# Side-chain swaps in a minibinder for a hemerythrin-like protein

The target is a hemerythrin-like domain-containing protein from Rhodocyclales.

Target sequence: MFTIDWTPDLEVGVAEIDEDHRVMVAMLNRIMKAGGRHETTQAVLEELGRYTLHHFEREERLMVECRYEFADLHRREHRALYDEIRHQIDDLIARERRLSELAKFMQRWLLRHIVAEDRLLALAIRRHRETQVTAESED

The binder has 70 residues and two helices.

Starting design: DEDESEEEREERLSRLKQRLLIVLARIAEVQEKLVSGGGSFDSYPDLRKLYQPLLDEYDEIMDEIEEAEQ

Predicted starting complex, target first:
Amino acid sequence: MFTIDWTPDLEVGVAEIDEDHRVMVAMLNRIMKAGGRHETTQAVLEELGRYTLHHFEREERLMVECRYEFADLHRREHRALYDEIRHQIDDLIARERRLSELAKFMQRWLLRHIVAEDRLLALAIRRHRETQVTAESED
Amino acid sequence: DEDESEEEREERLSRLKQRLLIVLARIAEVQEKLVSGGGSFDSYPDLRKLYQPLLDEYDEIMDEIEEAEQ
């Protein structure tokens, strides 16, 4: 059974995004530790699905805040990933997918989403906020 | 594949993880250029041509790691 160890190397440097990632990793680890206990697993999976959507919505609001140049691409990837996540959760509930397969998929997509998309967004957000922090600290 | 020893599998995983670190560092370098002030966004089409192959390589390495860990 495989679990994700959250490390500082996965942090992107934006507190809201990093907290979302930690919560998602914790939910995924609970799923893997439950070992297929049906009642606990279903509740955590539904919570993970809702939290993933809220995470994507938070990122999309942050993209507006910083006028992120790649916002359309990032949104399309959010939609594609969310649709795939929902499909796999539905298959698991229908007993057409194993929990280990879902866990591997979720681990793989989370790491890729962080590496490929969220680190780039976080760089843009941090640059935007540095101007805001400087203005606030002039007092 | 089916004839791969445990030692050979561990060596293959070590090489894949080293390749992964290299590609991650290259991805980070392109990301910094894409966000940097000045002309980095003006160079977007050129940087996108560099970026997508790096993401494809990341995906390939992760596929190979998953196969080796089975």

The target's site is a helical stretch from Arg108 to Arg127, plus a loop carrying Glu69 and Phe70. All structures and outcomes here come from computation, not experiment. Each design is compared with the working design, the best so far.

## Y58W

Q: Is Y58W, in the binder's second helix, predicted to outperform the starting design?

A: No, it underperforms. Tyr58 rests against the target's Arg112. The larger tryptophan also reaches the target's Arg108 and Leu111, but the binder shifts, so the added surface may come at the expense of fit.

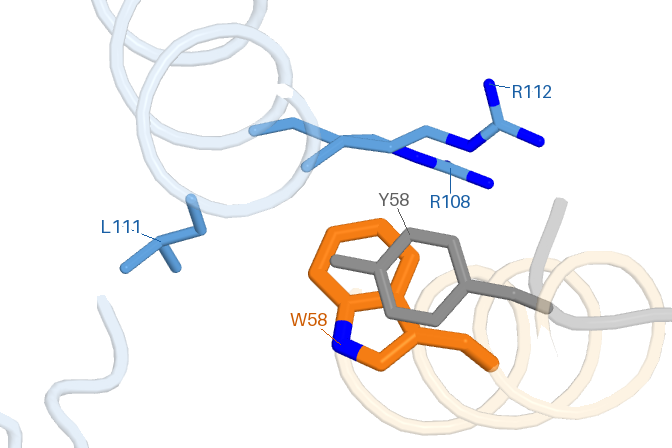
Y58W beside target Arg108, Leu111 and Arg112, with the old side chain gray, the new one orange and target residues blue. These views use one predicted model apiece and draw its polar contacts as dashes; the text counts only contacts that most of the models share.

## Q31T, G37P and D59E

Q: Would Q31T, G37P and D59E help or hurt predicted binding?

A: Hurt. In the first helix, Gln31 hydrogen-bonds to the backbone of target Val115 and touches Leu120; the shorter threonine meets target Arg119 instead. In the binder's loop, Pro37 grazes target Arg127, while Glu59 preserves the salt bridges to target Arg108 and Arg112. The pose shifts, and no single swap can be blamed.

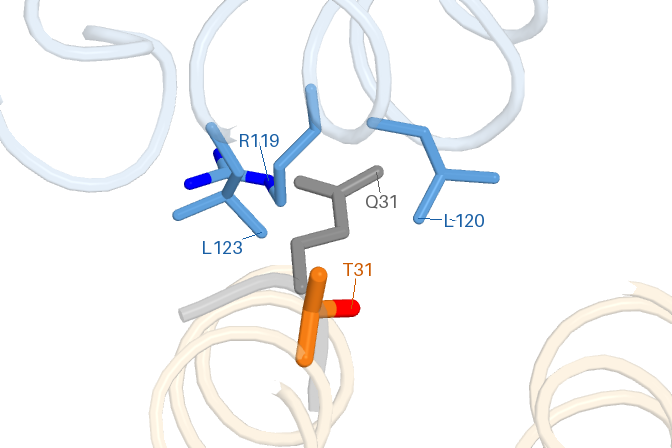
Q31T near target Arg119, Leu120 and Leu123, with the old binder laid onto the new pose.

## Q31R and D59E

Q: Is Q31R with D59E predicted to be neutral for binding?

A: No, it is very detrimental. No reliable pose emerges, so new contacts are unknown. A long, positive Arg31 may sit poorly near target Arg119, though D59E could contribute.

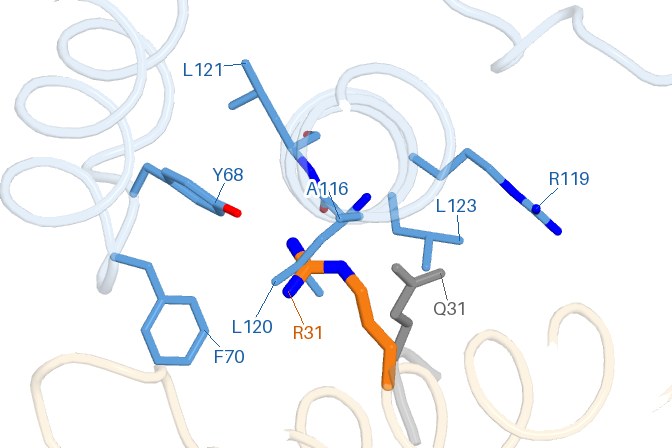
Q31R laid onto the earlier pose, near target Ala116, Arg119 and Leu120.

## L24E and V35I

Q: Should L24E with V35I, both in the first helix, outperform the working design in predicted binding?

A: Yes. Glu24 touches target Val115, as leucine did. Ile35 keeps valine's contacts with target Leu123 and Arg127 and adds Leu120 and Ala124. Fuller coverage of this hydrophobic patch is a plausible reason, although neither swap is tested alone. Both carry forward.

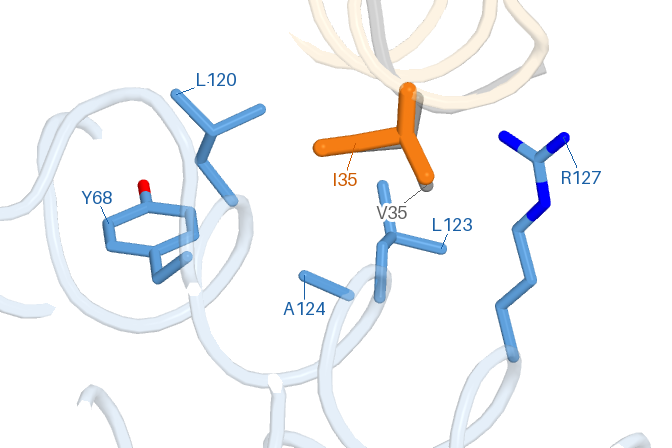
V35I with target Leu120, Leu123, Ala124 and Arg127.

## G37W and E66Q

Q: Are G37W and E66Q expected to help or hurt the interaction?

A: Hurt, badly. The binder adopts another pose, with Trp37 against the target's Glu69 and Phe70. Glu66, in the second helix, had a salt bridge to target Arg108; uncharged glutamine makes no lasting contact. Lost charge pairing or a bulkier, stiffer loop could be responsible.

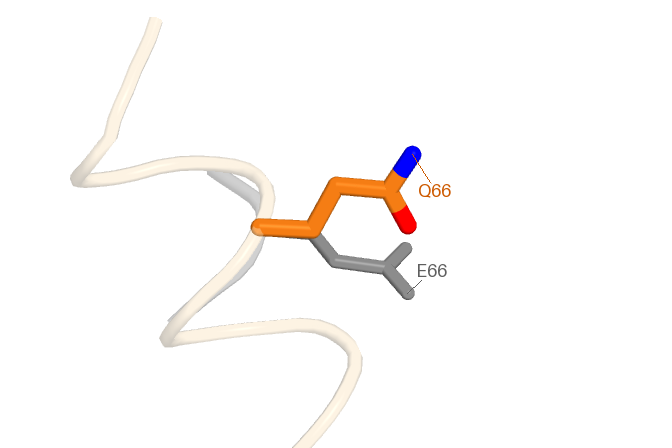
E66Q with the old binder laid onto the new pose and no target residue close enough to draw.

## Y58W with Glu24 and Ile35

Q: Is Y58W neutral for predicted binding in the current working design?

A: No, it is beneficial, and it stays. Tyrosine now touches target Arg112 and Val115; tryptophan keeps both and adds Arg108 and Leu111. Its broad ring suits leucine and the hydrocarbon stems of arginines. The same swap hurt earlier, suggesting that L24E and V35I let the binder accommodate it without shifting.

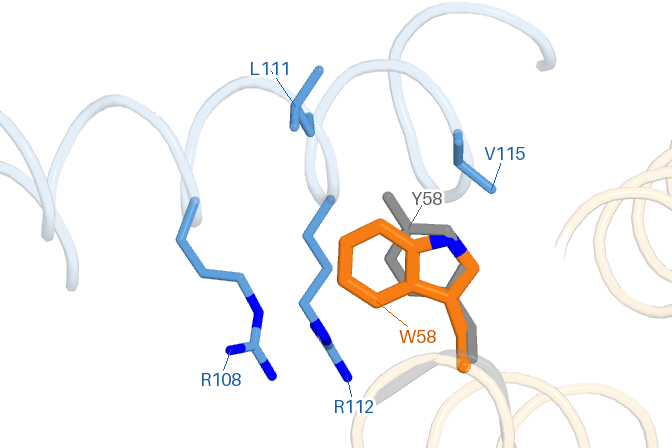
Y58W among target Arg108, Leu111, Arg112 and Val115.

## I27M, Q31E and E32Q

Q: Does the design with I27M, Q31E and E32Q outperform the working design in modelled binding?

A: No, it falls far short. The original first-helix residues touch target Val115, Leu120 and Leu123. With all three replaced, the binder cannot be placed with confidence, leaving the cause unresolved.

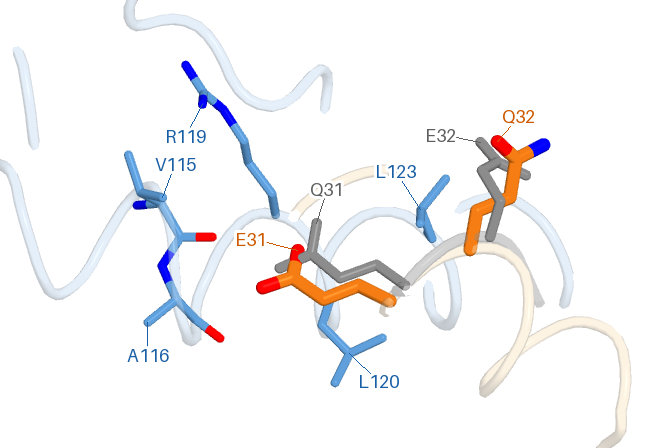
Q31E and E32Q laid onto the earlier pose, near target Val115, Arg119, Leu120 and Leu123.

## D63Q

Q: Would D63Q, in the second helix, help or hurt predicted binding?

A: Hurt. Asp63 forms a salt bridge with target Arg108, which glutamine only brushes. Because this swap comes alone, it is good evidence that negative charge is useful here.

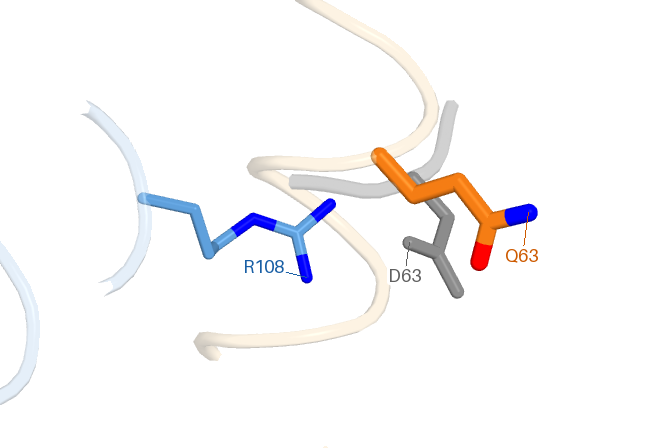
D63Q beside target Arg108.

## Q31D and Y44H

Q: Is Q31D with Y44H computed to be a neutral change?

A: No, it is detrimental. Asp31 still touches target Leu120 but loses the hydrogen bond to Val115's backbone. In the second helix, His44 gives up tyrosine's contact with target Phe70. Binder Glu32 gains a salt bridge to target Arg127, apparently too little compensation in this design.

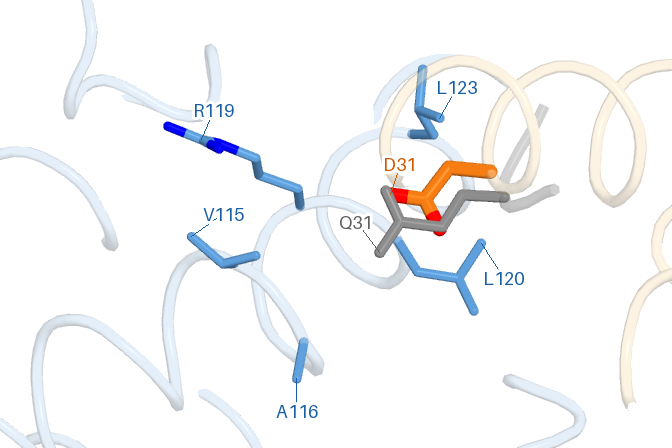
Q31D near target Val115, Arg119 and Leu120.

## E32Y

Q: Is E32Y predicted to outperform the working design?

A: No, it does far worse. Glu32 lies against target Leu123, whereas tyrosine meets target Leu73 in a different pose. A bulky, uncharged ring may disfavor the original arrangement beside the target's positive Arg127.

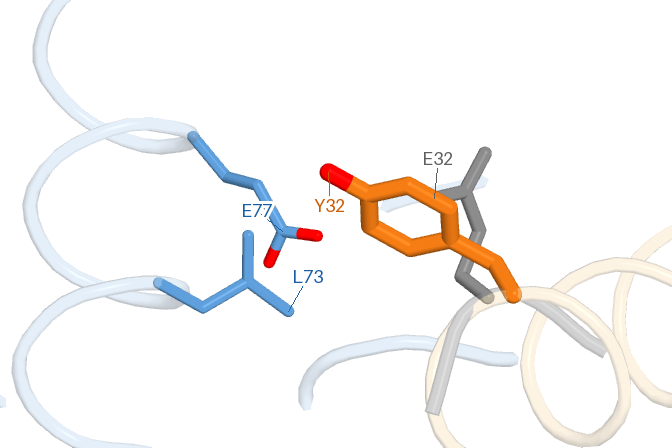
E32Y near target Leu73 and Glu77, with the old binder laid onto the new pose.

## Y44L

Q: Would Y44L help or hurt the modelled interaction?

A: Neither, really. Leucine loses tyrosine's contact with target Phe70 and only skims Leu73. Binder Leu47 now meets target Leu73, while binder Glu32 leaves target Leu123, so gains and losses may cancel. The working design keeps Tyr44.

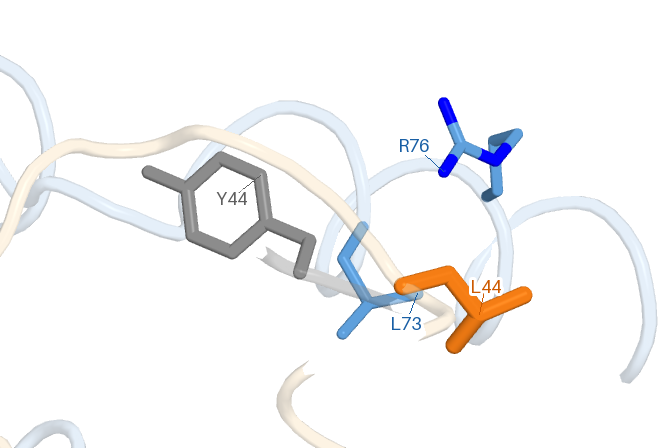
Y44L near target Leu73 and Arg76, with the old binder laid onto the new pose.

## Q31N, Y51R and P53A

Q: Are Q31N, Y51R and P53A together neutral for predicted binding?

A: No, they are beneficial, and all carry forward. In the second helix, Tyr51 had only fleeting contact with target Ala116; Arg51, a long hydrogen-bond donor, bonds to its backbone. Asn31 keeps target Leu120 but loses the Val115 hydrogen bond, and binder Glu32 gains a salt bridge to target Arg127. Ala53, like proline, stays clear of the target, but may steady the helix. The credit cannot be divided.

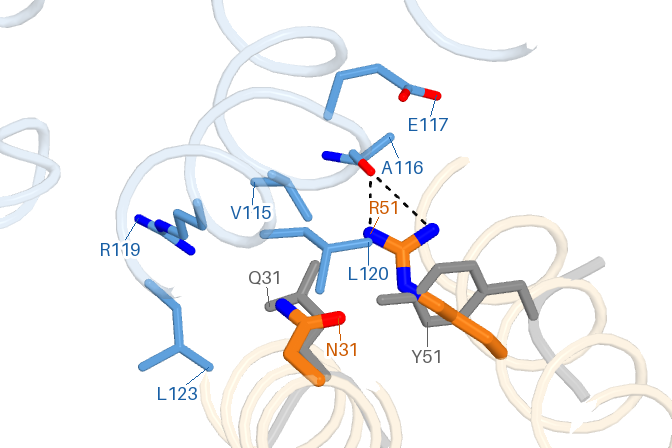
Q31N and Y51R near target Val115, Ala116, Glu117 and Leu120.

## L20R, Y44H and E69L

Q: Are L20R, Y44H and E69L expected to outperform the working design at binding?

A: No, the designs perform alike. Neither residue at binder position 20 engages the target. His44 loses tyrosine's hydrogen bond to target Glu69, while binder Leu69 settles against target Phe2, which glutamate only grazed. These changes may be minor or offsetting, and none is kept.

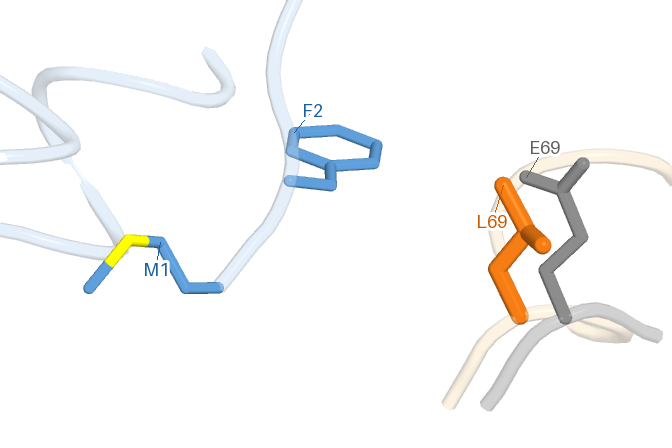
E69L beside target Met1 and Phe2.

## N31D and E69R

Q: Would N31D and E69R help or hurt predicted binding?

A: Neither, so both are dropped. Asp31 touches target Leu120 just as the similarly sized asparagine does. At the binder's tail, Arg69 leans on target Phe2 without evident benefit.

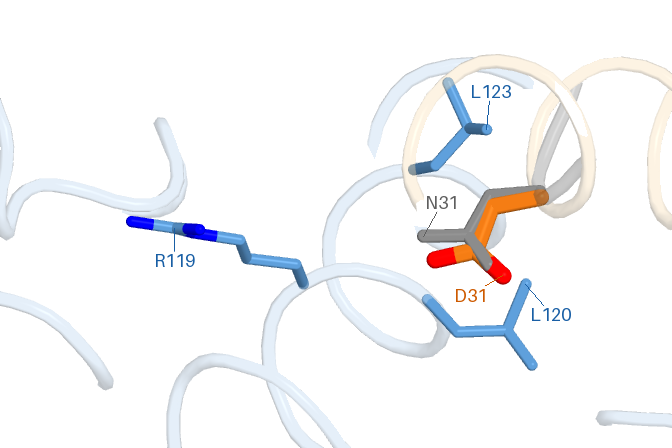
N31D near target Arg119, Leu120 and Leu123.

## E69L

Q: Is E69L alone predicted to be neutral for binding?

A: Yes, neutral, and it is not kept. Glutamate's faint contacts with target Met1 and Phe2 disappear, and leucine makes no persistent replacement. This binder position seems to contribute little.

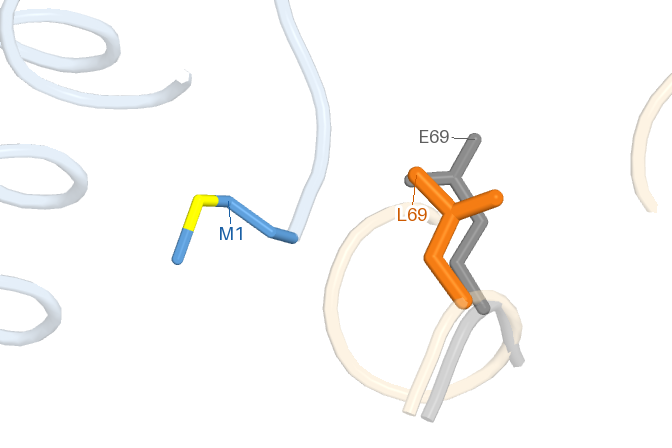
E69L near target Met1.

## E7A

Q: Does E7A outperform the working design in computed binding?

A: No, they perform alike, and Glu7 stays. Neither side chain, early in the first helix, holds any contact with the target, which probably explains the indifference.

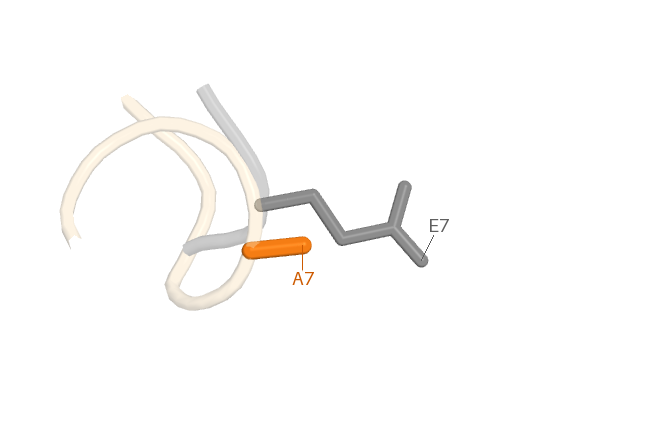
E7A, with no target residue close enough to draw.

## The final design

The overall best carries L24E, Q31N, V35I, Y51R, P53A and Y58W. It is predicted to bind far better than the start, with a confidently modelled interface.

Final sequence: DEDESEEEREERLSRLKQRLLIVEARIAEVNEKLISGGGSFDSYPDLRKLRQALLDEWDEIMDEIEEAEQ

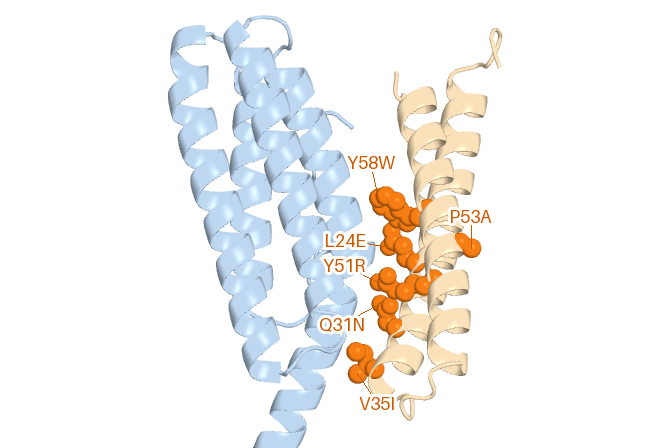
The final complex, with the target pale blue, the binder pale orange and side chains that differ from the start as orange spheres.

## What this target wants

The predictions favor acidic side chains facing the target's arginines. Binder Asp59, Asp63 and Glu66 surround target Arg108, with Asp59 also pairing with Arg112. Binder Glu24 pairs with target Arg119, and Glu32 with Arg127.

They also favor hydrophobic coverage: binder Ile35 on target Leu120, Leu123 and Ala124, and Trp58 around target Leu111 and Val115, though tryptophan helps only in the design already carrying Glu24 and Ile35. A compact polar residue at binder position 31 and an arginine at 51, bonded to the backbone of target Ala116, fit this arrangement, but arrive together. Binder positions 7, 44 and 69 appear tolerant.

The clearest swaps to avoid are those tested alone: neutralizing binder Asp63 and putting tyrosine at 32. Arginine at 31, tryptophan at 37 and glutamine at 66 also deserve caution, although their large predicted losses come in combinations.